# Lecture Notes: Antibody Chemistry at the Surface of a Phage Head-Tail Adaptor

## The chemical problem

The target is a phage head-tail adaptor from *Sphingomonas*, a protein of the connection between a phage's capsid and its tail. The sequence used here may be one domain of it.

Target sequence: MSRPGELSGRLRERIAILRRDEARDALGGADGGWHPMGDAWAAIEPAGTGAPVAGEAIRARPRWRMTVRAGAGLMPGDRIRWRGAVLRVRQATADPRLPDRILAEAEEEP

The binder is an antibody Fv, a heavy and a light variable domain.

Starting design: VH: QVQLQQPGAEVVKPGASVRLSCKASGYTFTNSYMNWVKQRPGQGLEWIGNIFPYWNAVNHNEKFKSKATLTADTSSSTAYMQLSSLTSDDSAVYYCARTPPGMSYLAYWGQGTTLTVSS VL: DVQMTQSPASLSVSVGETVTITCRASENIGDSLAWYQQKQGKSPQLLVYAASNLAAGVPSRFSGSGSGTQYSLKINSLQSEDFGSYYCQHSLDGKTTFGSGTKLEIK

Predicted starting complex, target first:
Amino acid sequence: MSRPGELSGRLRERIAILRRDEARDALGGADGGWHPMGDAWAAIEPAGTGAPVAGEAIRARPRWRMTVRAGAGLMPGDRIRWRGAVLRVRQATADPRLPDRILAEAEEEP
Amino acid sequence: QVQLQQPGAEVVKPGASVRLSCKASGYTFTNSYMNWVKQRPGQGLEWIGNIFPYWNAVNHNEKFKSKATLTADTSSSTAYMQLSSLTSDDSAVYYCARTPPGMSYLAYWGQGTTLTVSS
Amino acid sequence: DVQMTQSPASLSVSVGETVTITCRASENIGDSLAWYQQKQGKSPQLLVYAASNLAAGVPSRFSGSGSGTQYSLKINSLQSEDFGSYYCQHSLDGKTTFGSGTKLEIK
């Protein structure tokens, strides 16, 4: 478990954070697609797989546990580009004991 | 439509503090960064910092960390920047600017507040 | 932190000429780069986002390019309304960095 003050040494993976645009605006590129929020440094670890029940898509998608600085603005529902993979943030939480970071779980998208 | 409303001018004495406001409308306040940018006469843009209200998370340019305090009032959709220990170097136009969801850039700008620090 | 080096600092050109302004990042920033135009006495306005995409209402004589650490804004067939200052910008971990700016003066 990392301690307060050790976060910077763990943030070694570069990610791009993308968020769905709600509506067209002055940017001219808004089409309801995914747009970059910006890059961030992240700590990323395997979180196992949530094996689906028999009879569904039986290939479990890799799940990842991610830590970013709170100022990176990561939210539930974001997409993450990382090392050629596209992940979807399924949940994100702030631990009030460690307010400098956000903990997220993300799942690889098809 | 997105609007960012700033007072046009503020005149203050050296050594004082001032709180600049940026009232936002036309979008969901909590899921966008609100940025603050300084521009001295004839100079370039300096990013001061921003706030992301969903997490109540503030980022600073290190140069301004002790000068500027950033807050937001979600009930009034208003961002604030307090500048302390004012000197003539703080005389500048201060813009607020919104980074929309899904964007990494400052798409919407206020008209700026001209701050004059004068004895 | 990423540092942005912008050149030239100023440039005097005639209407109809082609202008290129460059921005160099201290590290690889991919396509996370934007360009802004600021006319005298006005707020800055977004011109280009994600290195090469024009913002709404921006004339097609503007184009952005680059990747990695080197980026350019090109203005073909310069018009009199194009004078002003131009800035590049990058964001990382929620922090924003502007380039130092290029003042474009029309002869």

Binder residues carry the prefix H: or L: for their chain, and residues without a prefix belong to the target. Numbering runs sequentially along each chain. Every structure and every verdict below is a computed judgment of interface quality, and no experiment stands behind any of them.

The site is chemically mixed. One stretch, A70 to P76, is small and flexible, so much of what it offers is exposed backbone plus the side chain of M75. Elsewhere, acids (D21, D31, D39) sit among arginines (R14, R19, R24, R81), with nonpolar patches at L27, A40, W41 and I102. A binder must decide where to use greasy surface, where to use charge, and where to hydrogen-bond to backbone.

In the starting model, H:W55 covers A92, T93, A94 and I102 while its side chain hydrogen-bonds to the backbone of L74. H:Y33 and H:N59 reach the backbone around G71. On the light chain, L:L92 rests against R14, D39, A40 and W41, beside L:D93. This design is the first incumbent, and each variant is judged against the incumbent of its moment.

## H: Y to F at position 54

H:Y54 sits in CDR-H2, where its ring lies against M75. The substitution removes only the hydroxyl and keeps the aromatic ring.

The variant is predicted to bind more weakly, so the incumbent stays. The model gives F54 no reliable placement. The missing hydroxyl may matter, but Y54 shows no hydrogen bond to the target, so the contacts do not explain the loss.

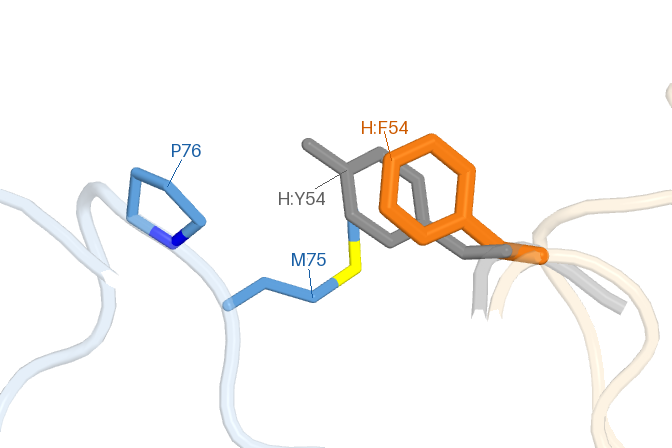
H: Y to F at position 54, near M75 and P76 of the target; the old side chain is gray, the new one orange and the target's residues blue. Here and below, any dashes link polar atoms that lie close in one sampled model; the discussion ignores those that don't recur across predictions.

## H: G to R at position 102, with H: S to G at position 104

Both positions are in CDR-H3. H:G102 lies close to R19, H35, P36 and M37 without firm contact, and H:S104 only grazes P36, M37 and G38. One substitution adds a long, positively charged side chain; the other removes a small polar one.

The predicted effect is positive, and this variant becomes the incumbent. R102 now forms a salt bridge with D21, a sensible pairing of opposite charges. G104 makes a backbone-to-backbone hydrogen bond with P36, replacing one that H:M103 made before, while L:Y49 loses its contact with L27. The two changes arrive together, so their shares cannot be separated.

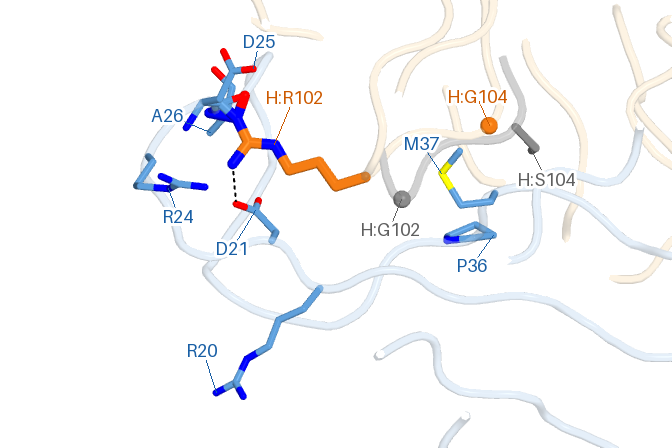
H: G to R at position 102 and H: S to G at position 104, with R20, D21, R24, D25, A26, P36 and M37 of the target.

## H: M to G at position 103, with L: D to E at position 31

H:M103, in CDR-H3, lays its side chain on L27. L:D31, in CDR-L1, has no lasting contact with the target. The first substitution strips away a side chain; the second keeps the negative charge and lengthens its reach.

The variant is predicted to bind more tightly and becomes the incumbent. G103 merely skims P36, E31 still touches nothing steadily, and H:P101 gains a contact with D21. On paper the interface has given up greasy contact, so these contacts do not account for the gain, nor do they show which substitution brings it.

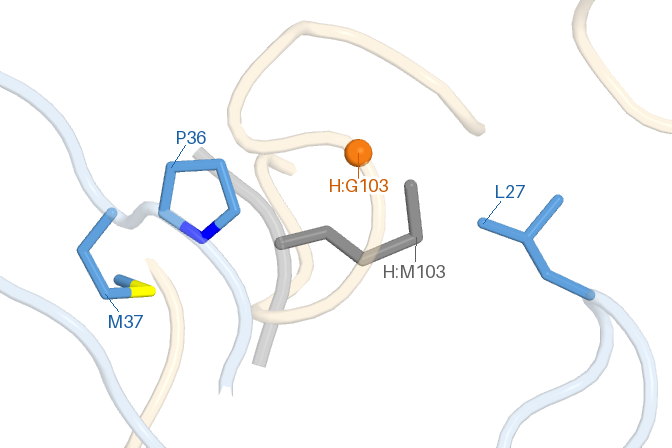
H: M to G at position 103, with L27, P36 and M37 of the target.

## H: N to Y at position 31, with H: N to L at position 59

H:N31, in CDR-H1, hydrogen-bonds through its backbone to R19 and rests its side chain on M75. H:N59, in CDR-H2, uses its side chain to hydrogen-bond to the backbone of G71.

Predicted affinity is much lower, and the incumbent is kept. Y31 retains both contacts of N31 and adds E22. L59 still touches G71 but loses the hydrogen bond, which a leucine side chain cannot make. That loss is a plausible contributor, although the pair is tested only together.

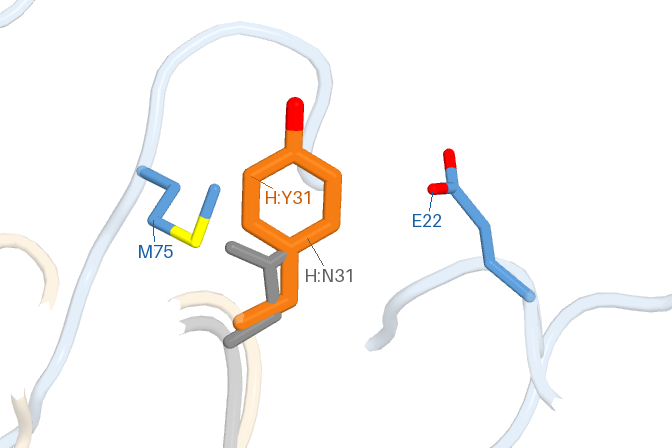
H: N to Y at position 31, with E22 and M75 of the target.

## H: W to F at position 55, with L: S to H at position 32

H:W55, in CDR-H2, covers A92, T93, A94 and I102 and hydrogen-bonds through its side chain to the backbone of L74. L:S32, in CDR-L1, sits near D39 with little contact.

The pair is predicted to destabilize the complex strongly, so the incumbent remains. Neither new side chain is placed with confidence. Phenylalanine is smaller than tryptophan and cannot hydrogen-bond through its side chain, which may contribute, but the histidine could share the blame.

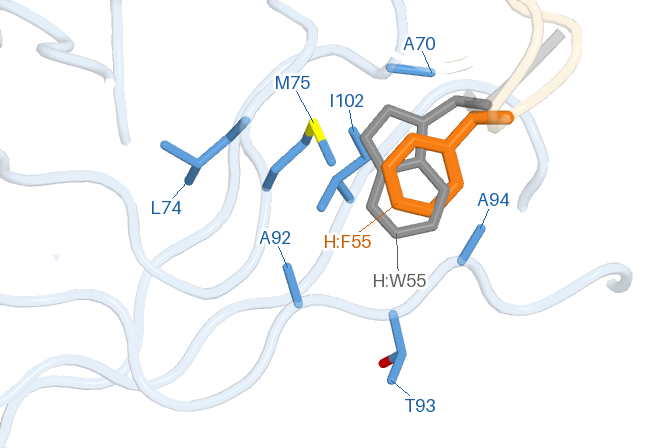
H: W to F at position 55, with A70, L74, M75, A92, T93, A94 and I102 of the target.

## H: F to I at position 52, with L: L to F at position 92

H:F52, in CDR-H2, lies over G73 and M75. L:L92, in CDR-L3, contacts R14, D39, A40 and W41.

The predicted effect is negative, and the incumbent stands. I52 keeps G73 but loses M75, while F92 touches the same four residues as leucine did. H:W55 picks up G73, and L:D93 loses its side-chain hydrogen bond to the backbone of W41. The smaller, non-aromatic side chain at position 52 may cover M75 less well, but the effects of the two substitutions remain entangled.

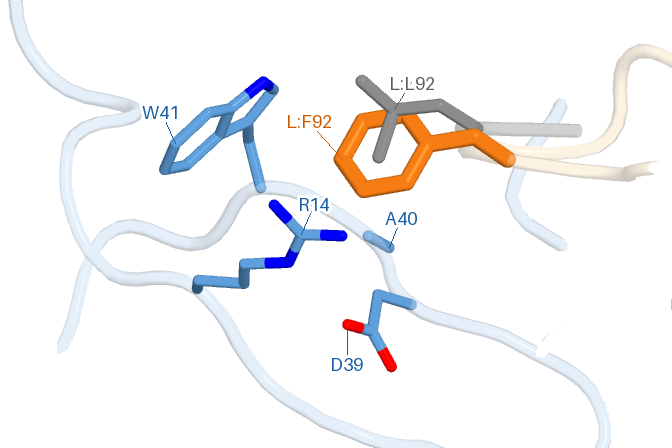
L: L to F at position 92, with R14, D39, A40 and W41 of the target.

## H: W to P at position 55, with L: G to H at position 94

Here H:W55 is again the residue covering A92, T93, A94 and I102 and bonding to the backbone of L74. L:G94, in CDR-L3, passes close to G71 and A72.

This variant is predicted to bind far more weakly, and the incumbent does not change. The model cannot place either new residue reliably. Proline offers neither the broad aromatic surface nor the side-chain hydrogen bond of tryptophan, a likely handicap, though histidine at position 94 may also do harm.

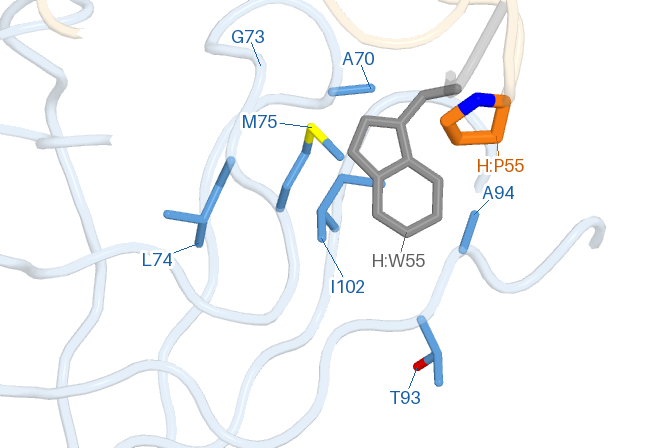
H: W to P at position 55, the variant laid onto the earlier design's pose, with A70, G73, L74, M75, T93, A94 and I102 of the target.

## H: G to D at position 104, with L: L to R at position 92

H:G104 now lies lightly against P36 and M37. L:L92 still rests on R14, D39, A40 and W41. Both substitutions introduce charge, negative on the heavy chain and positive on the light.

Predicted affinity falls sharply, and the incumbent survives. Neither charged residue receives a trustworthy position. Arginine at position 92 would bring positive charge close to R14, which could be unfavorable, but D39 is also nearby and the aspartate is a second suspect.

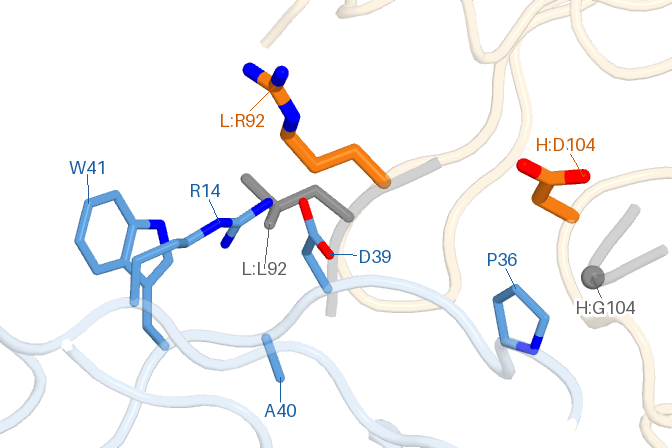
L: L to R at position 92 and H: G to D at position 104, with R14, P36, D39, A40 and W41 of the target.

## L: A to G at position 56, with L: D to F at position 93

L:A56, in CDR-L2, just reaches L27. L:D93, in CDR-L3, does more: its backbone pairs with that of D39, and its side chain contacts A40 and hydrogen-bonds to the backbone of W41.

The predicted effect is strongly negative, leaving the incumbent in place. The modelled positions of both new residues are unreliable. Phenylalanine cannot supply the side-chain hydrogen bond to W41, a reasonable partial explanation, but the two substitutions are not tested apart.

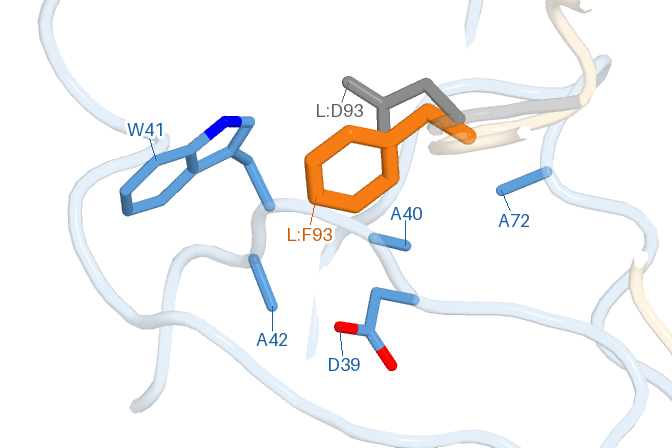
L: D to F at position 93, the variant laid onto the earlier design's pose, with D39, A40, W41, A42 and A72 of the target.

## H: Y to G at position 108

H:Y108 closes CDR-H3. It hydrogen-bonds to D25 and, through its side chain, to the backbone of L27, while lying against A26 and L27. Glycine removes that entire side chain, and nothing else changes.

The variant is predicted to bind more weakly, and the incumbent holds. G108 has no steady contact with the target. With no side chain to provide them, the tyrosine's hydrogen bonds and aromatic surface are gone, which probably explains the loss.

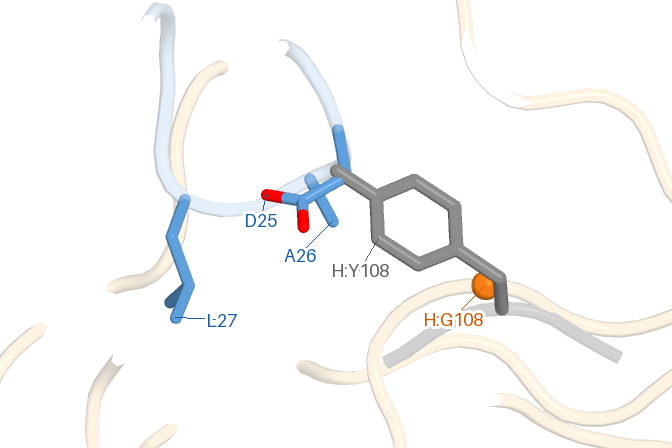
H: Y to G at position 108, with D25, A26 and L27 of the target.

## H: A to T at position 57, with H: Y to T at position 108

H:A57, in CDR-H2, touches A70. H:Y108 makes the D25, A26 and L27 contacts just described. Threonine is slightly larger than alanine, but much smaller than tyrosine.

The pair is predicted to destabilize the complex by a wide margin, so the incumbent is retained. T57 keeps A70, while T108 only brushes D25. New contacts appear elsewhere: H:V2 pairs backbone to backbone with R24, H:W55 reaches G73, and the side chain of H:R102 bonds to the backbone of L27. The lost tyrosine surface may outweigh them, though T57 could also contribute.

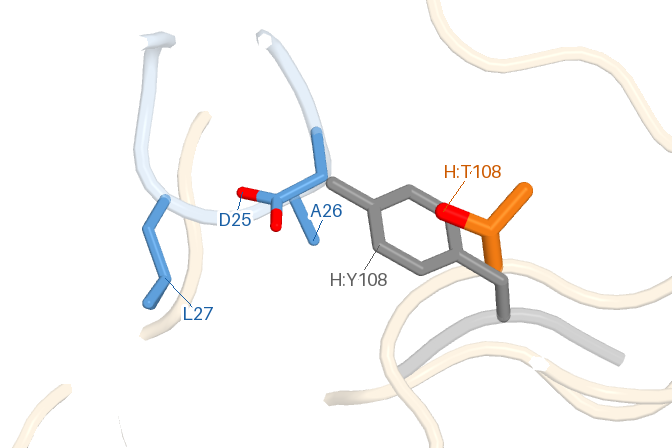
H: Y to T at position 108, with D25, A26 and L27 of the target.

## H: N to L at position 31

H:N31 again offers its backbone to R19 and its side chain to M75. Leucine replaces the polar amide with a purely nonpolar group.

Predicted affinity is lower, and the incumbent stays. L31 keeps M75, but the backbone bond to R19 disappears, H:Y33 loses G71 and H:Y54 loses P76. H:W55 gains G73, and L:E27 gains a salt bridge with R14. Swapping a polar side chain for a greasy one seems to bring no advantage here, even with the methionine contact intact.

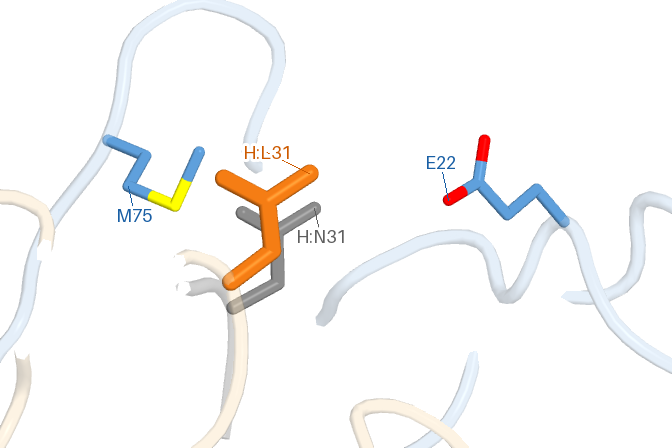
H: N to L at position 31, with E22 and M75 of the target.

## H: Y to L at position 54, with H: W to I at position 55

These neighbors in CDR-H2 work side by side: Y54 on M75 and P76, W55 on A92, T93, A94 and I102 with its bond to the backbone of L74. Both aromatics become aliphatic.

The predicted effect is negative, and the incumbent remains. Neither L54 nor I55 holds a steady contact. H:N31 loses R19 and M75, and H:Y33 loses M37, while L:E27 and L:H90 gain contacts with R14 and L:H90 also meets D39. The smaller aliphatic side chains probably cannot replace the aromatic surface, though the pair does not say which loss costs more.

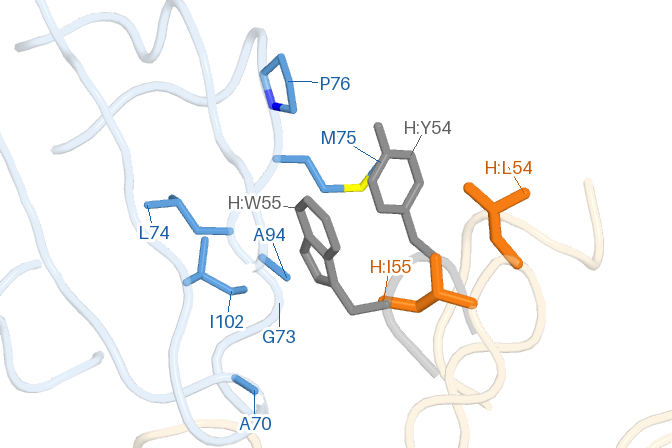
H: Y to L at position 54 and H: W to I at position 55, with A70, G73, L74, M75, P76, A94 and I102 of the target.

## H: Y to S at position 54, with H: Y to M at position 108

Two tyrosines change: H:Y54, against M75 and P76, and H:Y108, bonded to D25 and the backbone of L27. Serine keeps a hydroxyl without the ring; methionine keeps nonpolar bulk without the hydroxyl.

This variant is predicted to bind much more weakly, and the incumbent is unchanged. Both new residues lack steady contacts. H:N31 loses its bond to R19, and H:Y33 loses contacts at G71 and A72. Light-chain gains at R14 and D39 do not rescue the prediction. Neither replacement combines an aromatic ring with a hydroxyl, which may be why neither substitutes well.

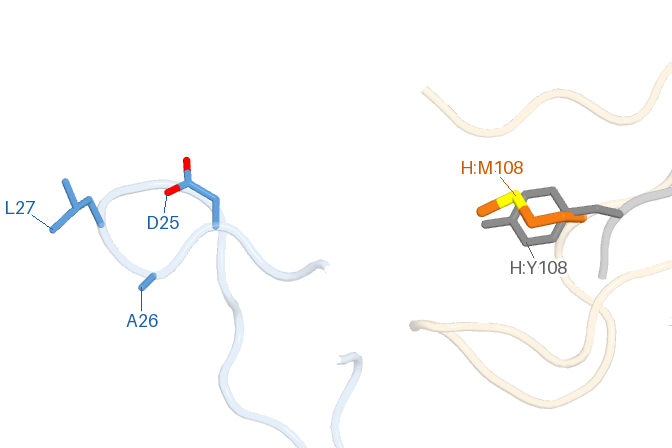
H: Y to M at position 108, with D25, A26 and L27 of the target.

## H: G to P at position 26

H:G26 is at the start of CDR-H1 and has no steady contact with the target. Proline restricts the backbone where glycine leaves it free.

The variant is predicted to stabilize the complex and becomes the incumbent. P26 does not touch the target either. Elsewhere, H:W55 gains G73 and the backbone of L:N28 bonds to R14, while H:Y33 loses M37 and H:P101 loses R19. A stiffer loop is one possible, indirect cause; the contacts themselves do not settle it.

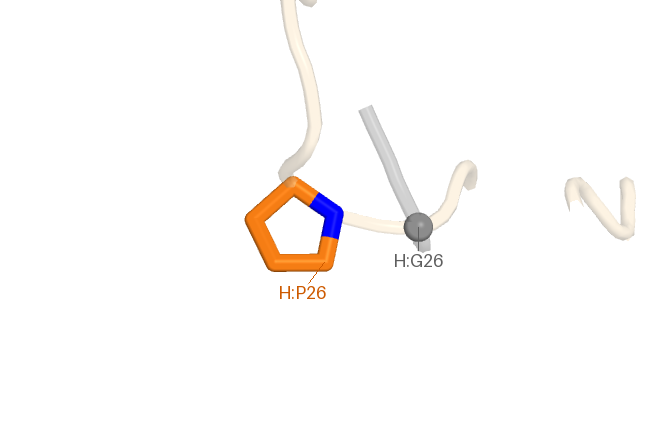
H: G to P at position 26, the old binder laid onto the new pose, with no target residue close enough to be drawn.

## L: G to N at position 94

L:G94 passes near G71 and A72 in CDR-L3. Asparagine adds a polar side chain where there was none.

Predicted affinity is far lower, and the incumbent is kept. N94 has no dependable modelled position, so its contacts cannot be read. Added bulk in this close passage is a plausible cause.

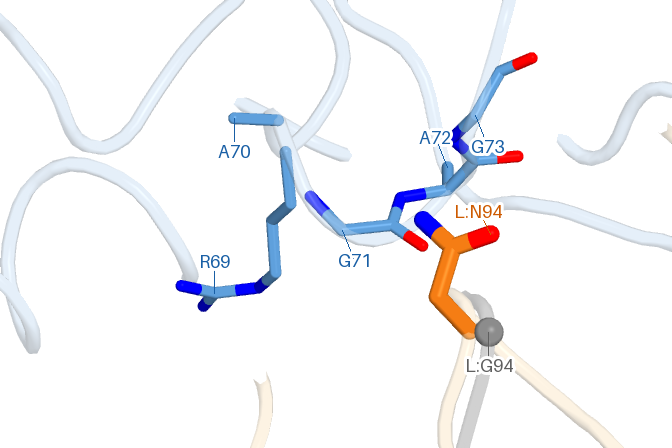
L: G to N at position 94, the variant laid onto the earlier design's pose, with R69, A70, G71, A72 and G73 of the target.

## H: Y to F at position 27, with L: L to S at position 92

H:Y27, in CDR-H1, skims A23 and R24. L:L92 holds its familiar place against R14, D39, A40 and W41.

The pair is predicted to bind more weakly, so the incumbent stays. F27 has no steady contact. S92 trades the leucine's packing for a hydrogen bond to R14, and L:D93 adds a salt bridge to the same arginine, while H:W55 loses G73 and L:N28 loses R14. Serine's small polar side chain may cover the patch poorly, but Y27 changes at the same time.

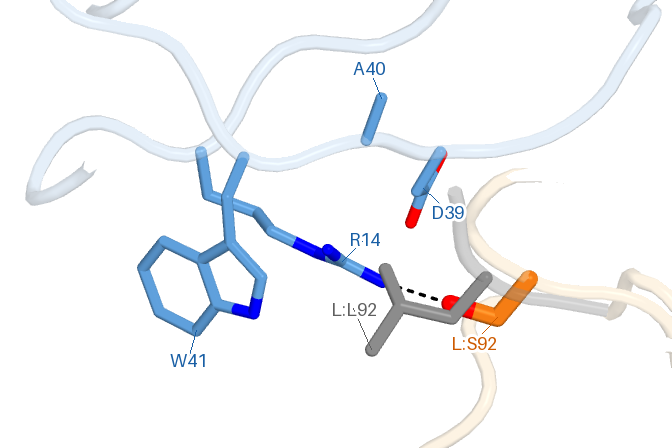
L: L to S at position 92, with R14, D39, A40 and W41 of the target.

## L: L to M at position 92

The same leucine now becomes methionine, which is also nonpolar and similar in size.

The predicted effect is essentially neutral, and the incumbent is retained. M92 contacts the same four target residues, although H:R102 loses a salt bridge with D31. Similar size and polarity plausibly explain the near-equivalence.

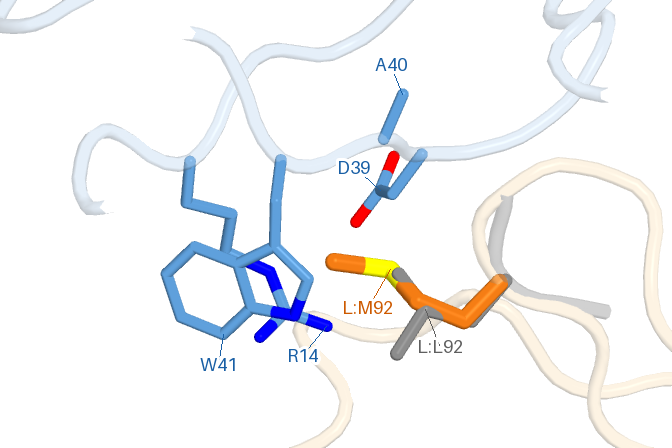
L: L to M at position 92, with R14, D39, A40 and W41 of the target.

## The final design

The best design overall is the last incumbent, the one that gained P26. Relative to the start it carries P26, R102, G103 and G104 on the heavy chain and E31 on the light chain.

Final design: VH: QVQLQQPGAEVVKPGASVRLSCKASPYTFTNSYMNWVKQRPGQGLEWIGNIFPYWNAVNHNEKFKSKATLTADTSSSTAYMQLSSLTSDDSAVYYCARTPPRGGYLAYWGQGTTLTVSS VL: DVQMTQSPASLSVSVGETVTITCRASENIGESLAWYQQKQGKSPQLLVYAASNLAAGVPSRFSGSGSGTQYSLKINSLQSEDFGSYYCQHSLDGKTTFGSGTKLEIK

It is predicted to bind far more tightly than the starting design, with moderate confidence in the modelled interface. H:R102 now forms salt bridges with both D21 and D31, and L:E31 forms one with R81.

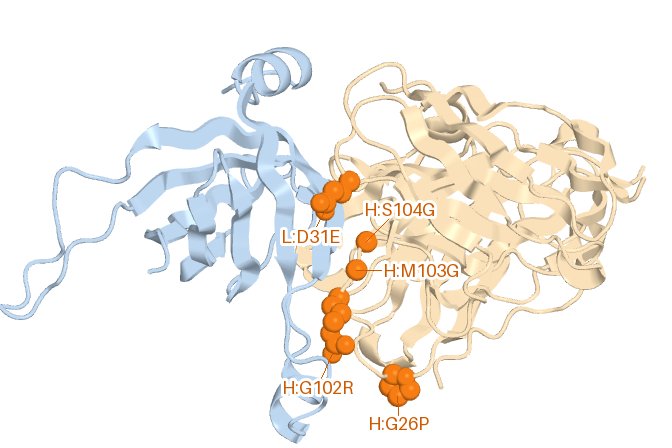
The whole final complex, with the target pale blue, the binder pale orange and the side chains that differ from the start shown as orange spheres.

## What this target wants from a binder

The predictions favor an aromatic CDR-H2 against the A70 to P76 stretch and its neighbors. At H:55, tryptophan is the side chain to keep: F, P and I all fare worse, though always alongside another substitution. At H:54, tyrosine is favored. Phenylalanine alone is worse, so a ring is not sufficient, and L and S also lose in pairs. Phenylalanine at H:52 and asparagine at H:59 look useful, but each is tested only in company.

At H:31, keep asparagine; leucine alone lowers the prediction, and tyrosine does so in a pair. At H:108, tyrosine is favored over G, T and M, with glycine the only clean test. Some doubt remains, because this tyrosine has no listed contact in the final model.

In CDR-H3, arginine at H:102 suits the acidic D21 and D31, and glycines at H:103 and H:104 accompany gains, though none of these three is isolated. Proline at H:26 is favored on its own, without touching the target.

On the light chain, L:92 wants a medium-sized nonpolar side chain: leucine and methionine are nearly equivalent, while F, R and S accompany losses. L:94 favors glycine, since asparagine alone is strongly negative and histidine fails in a pair. Aspartate at L:93 is worth keeping for its bonds to D39 and W41, and glutamate at L:31 can meet R81, but neither is tested alone.

Above all, the predictions advise against shrinking the CDR-H2 aromatics, filling the space at L:94, or judging a substitution only by the contacts it adds.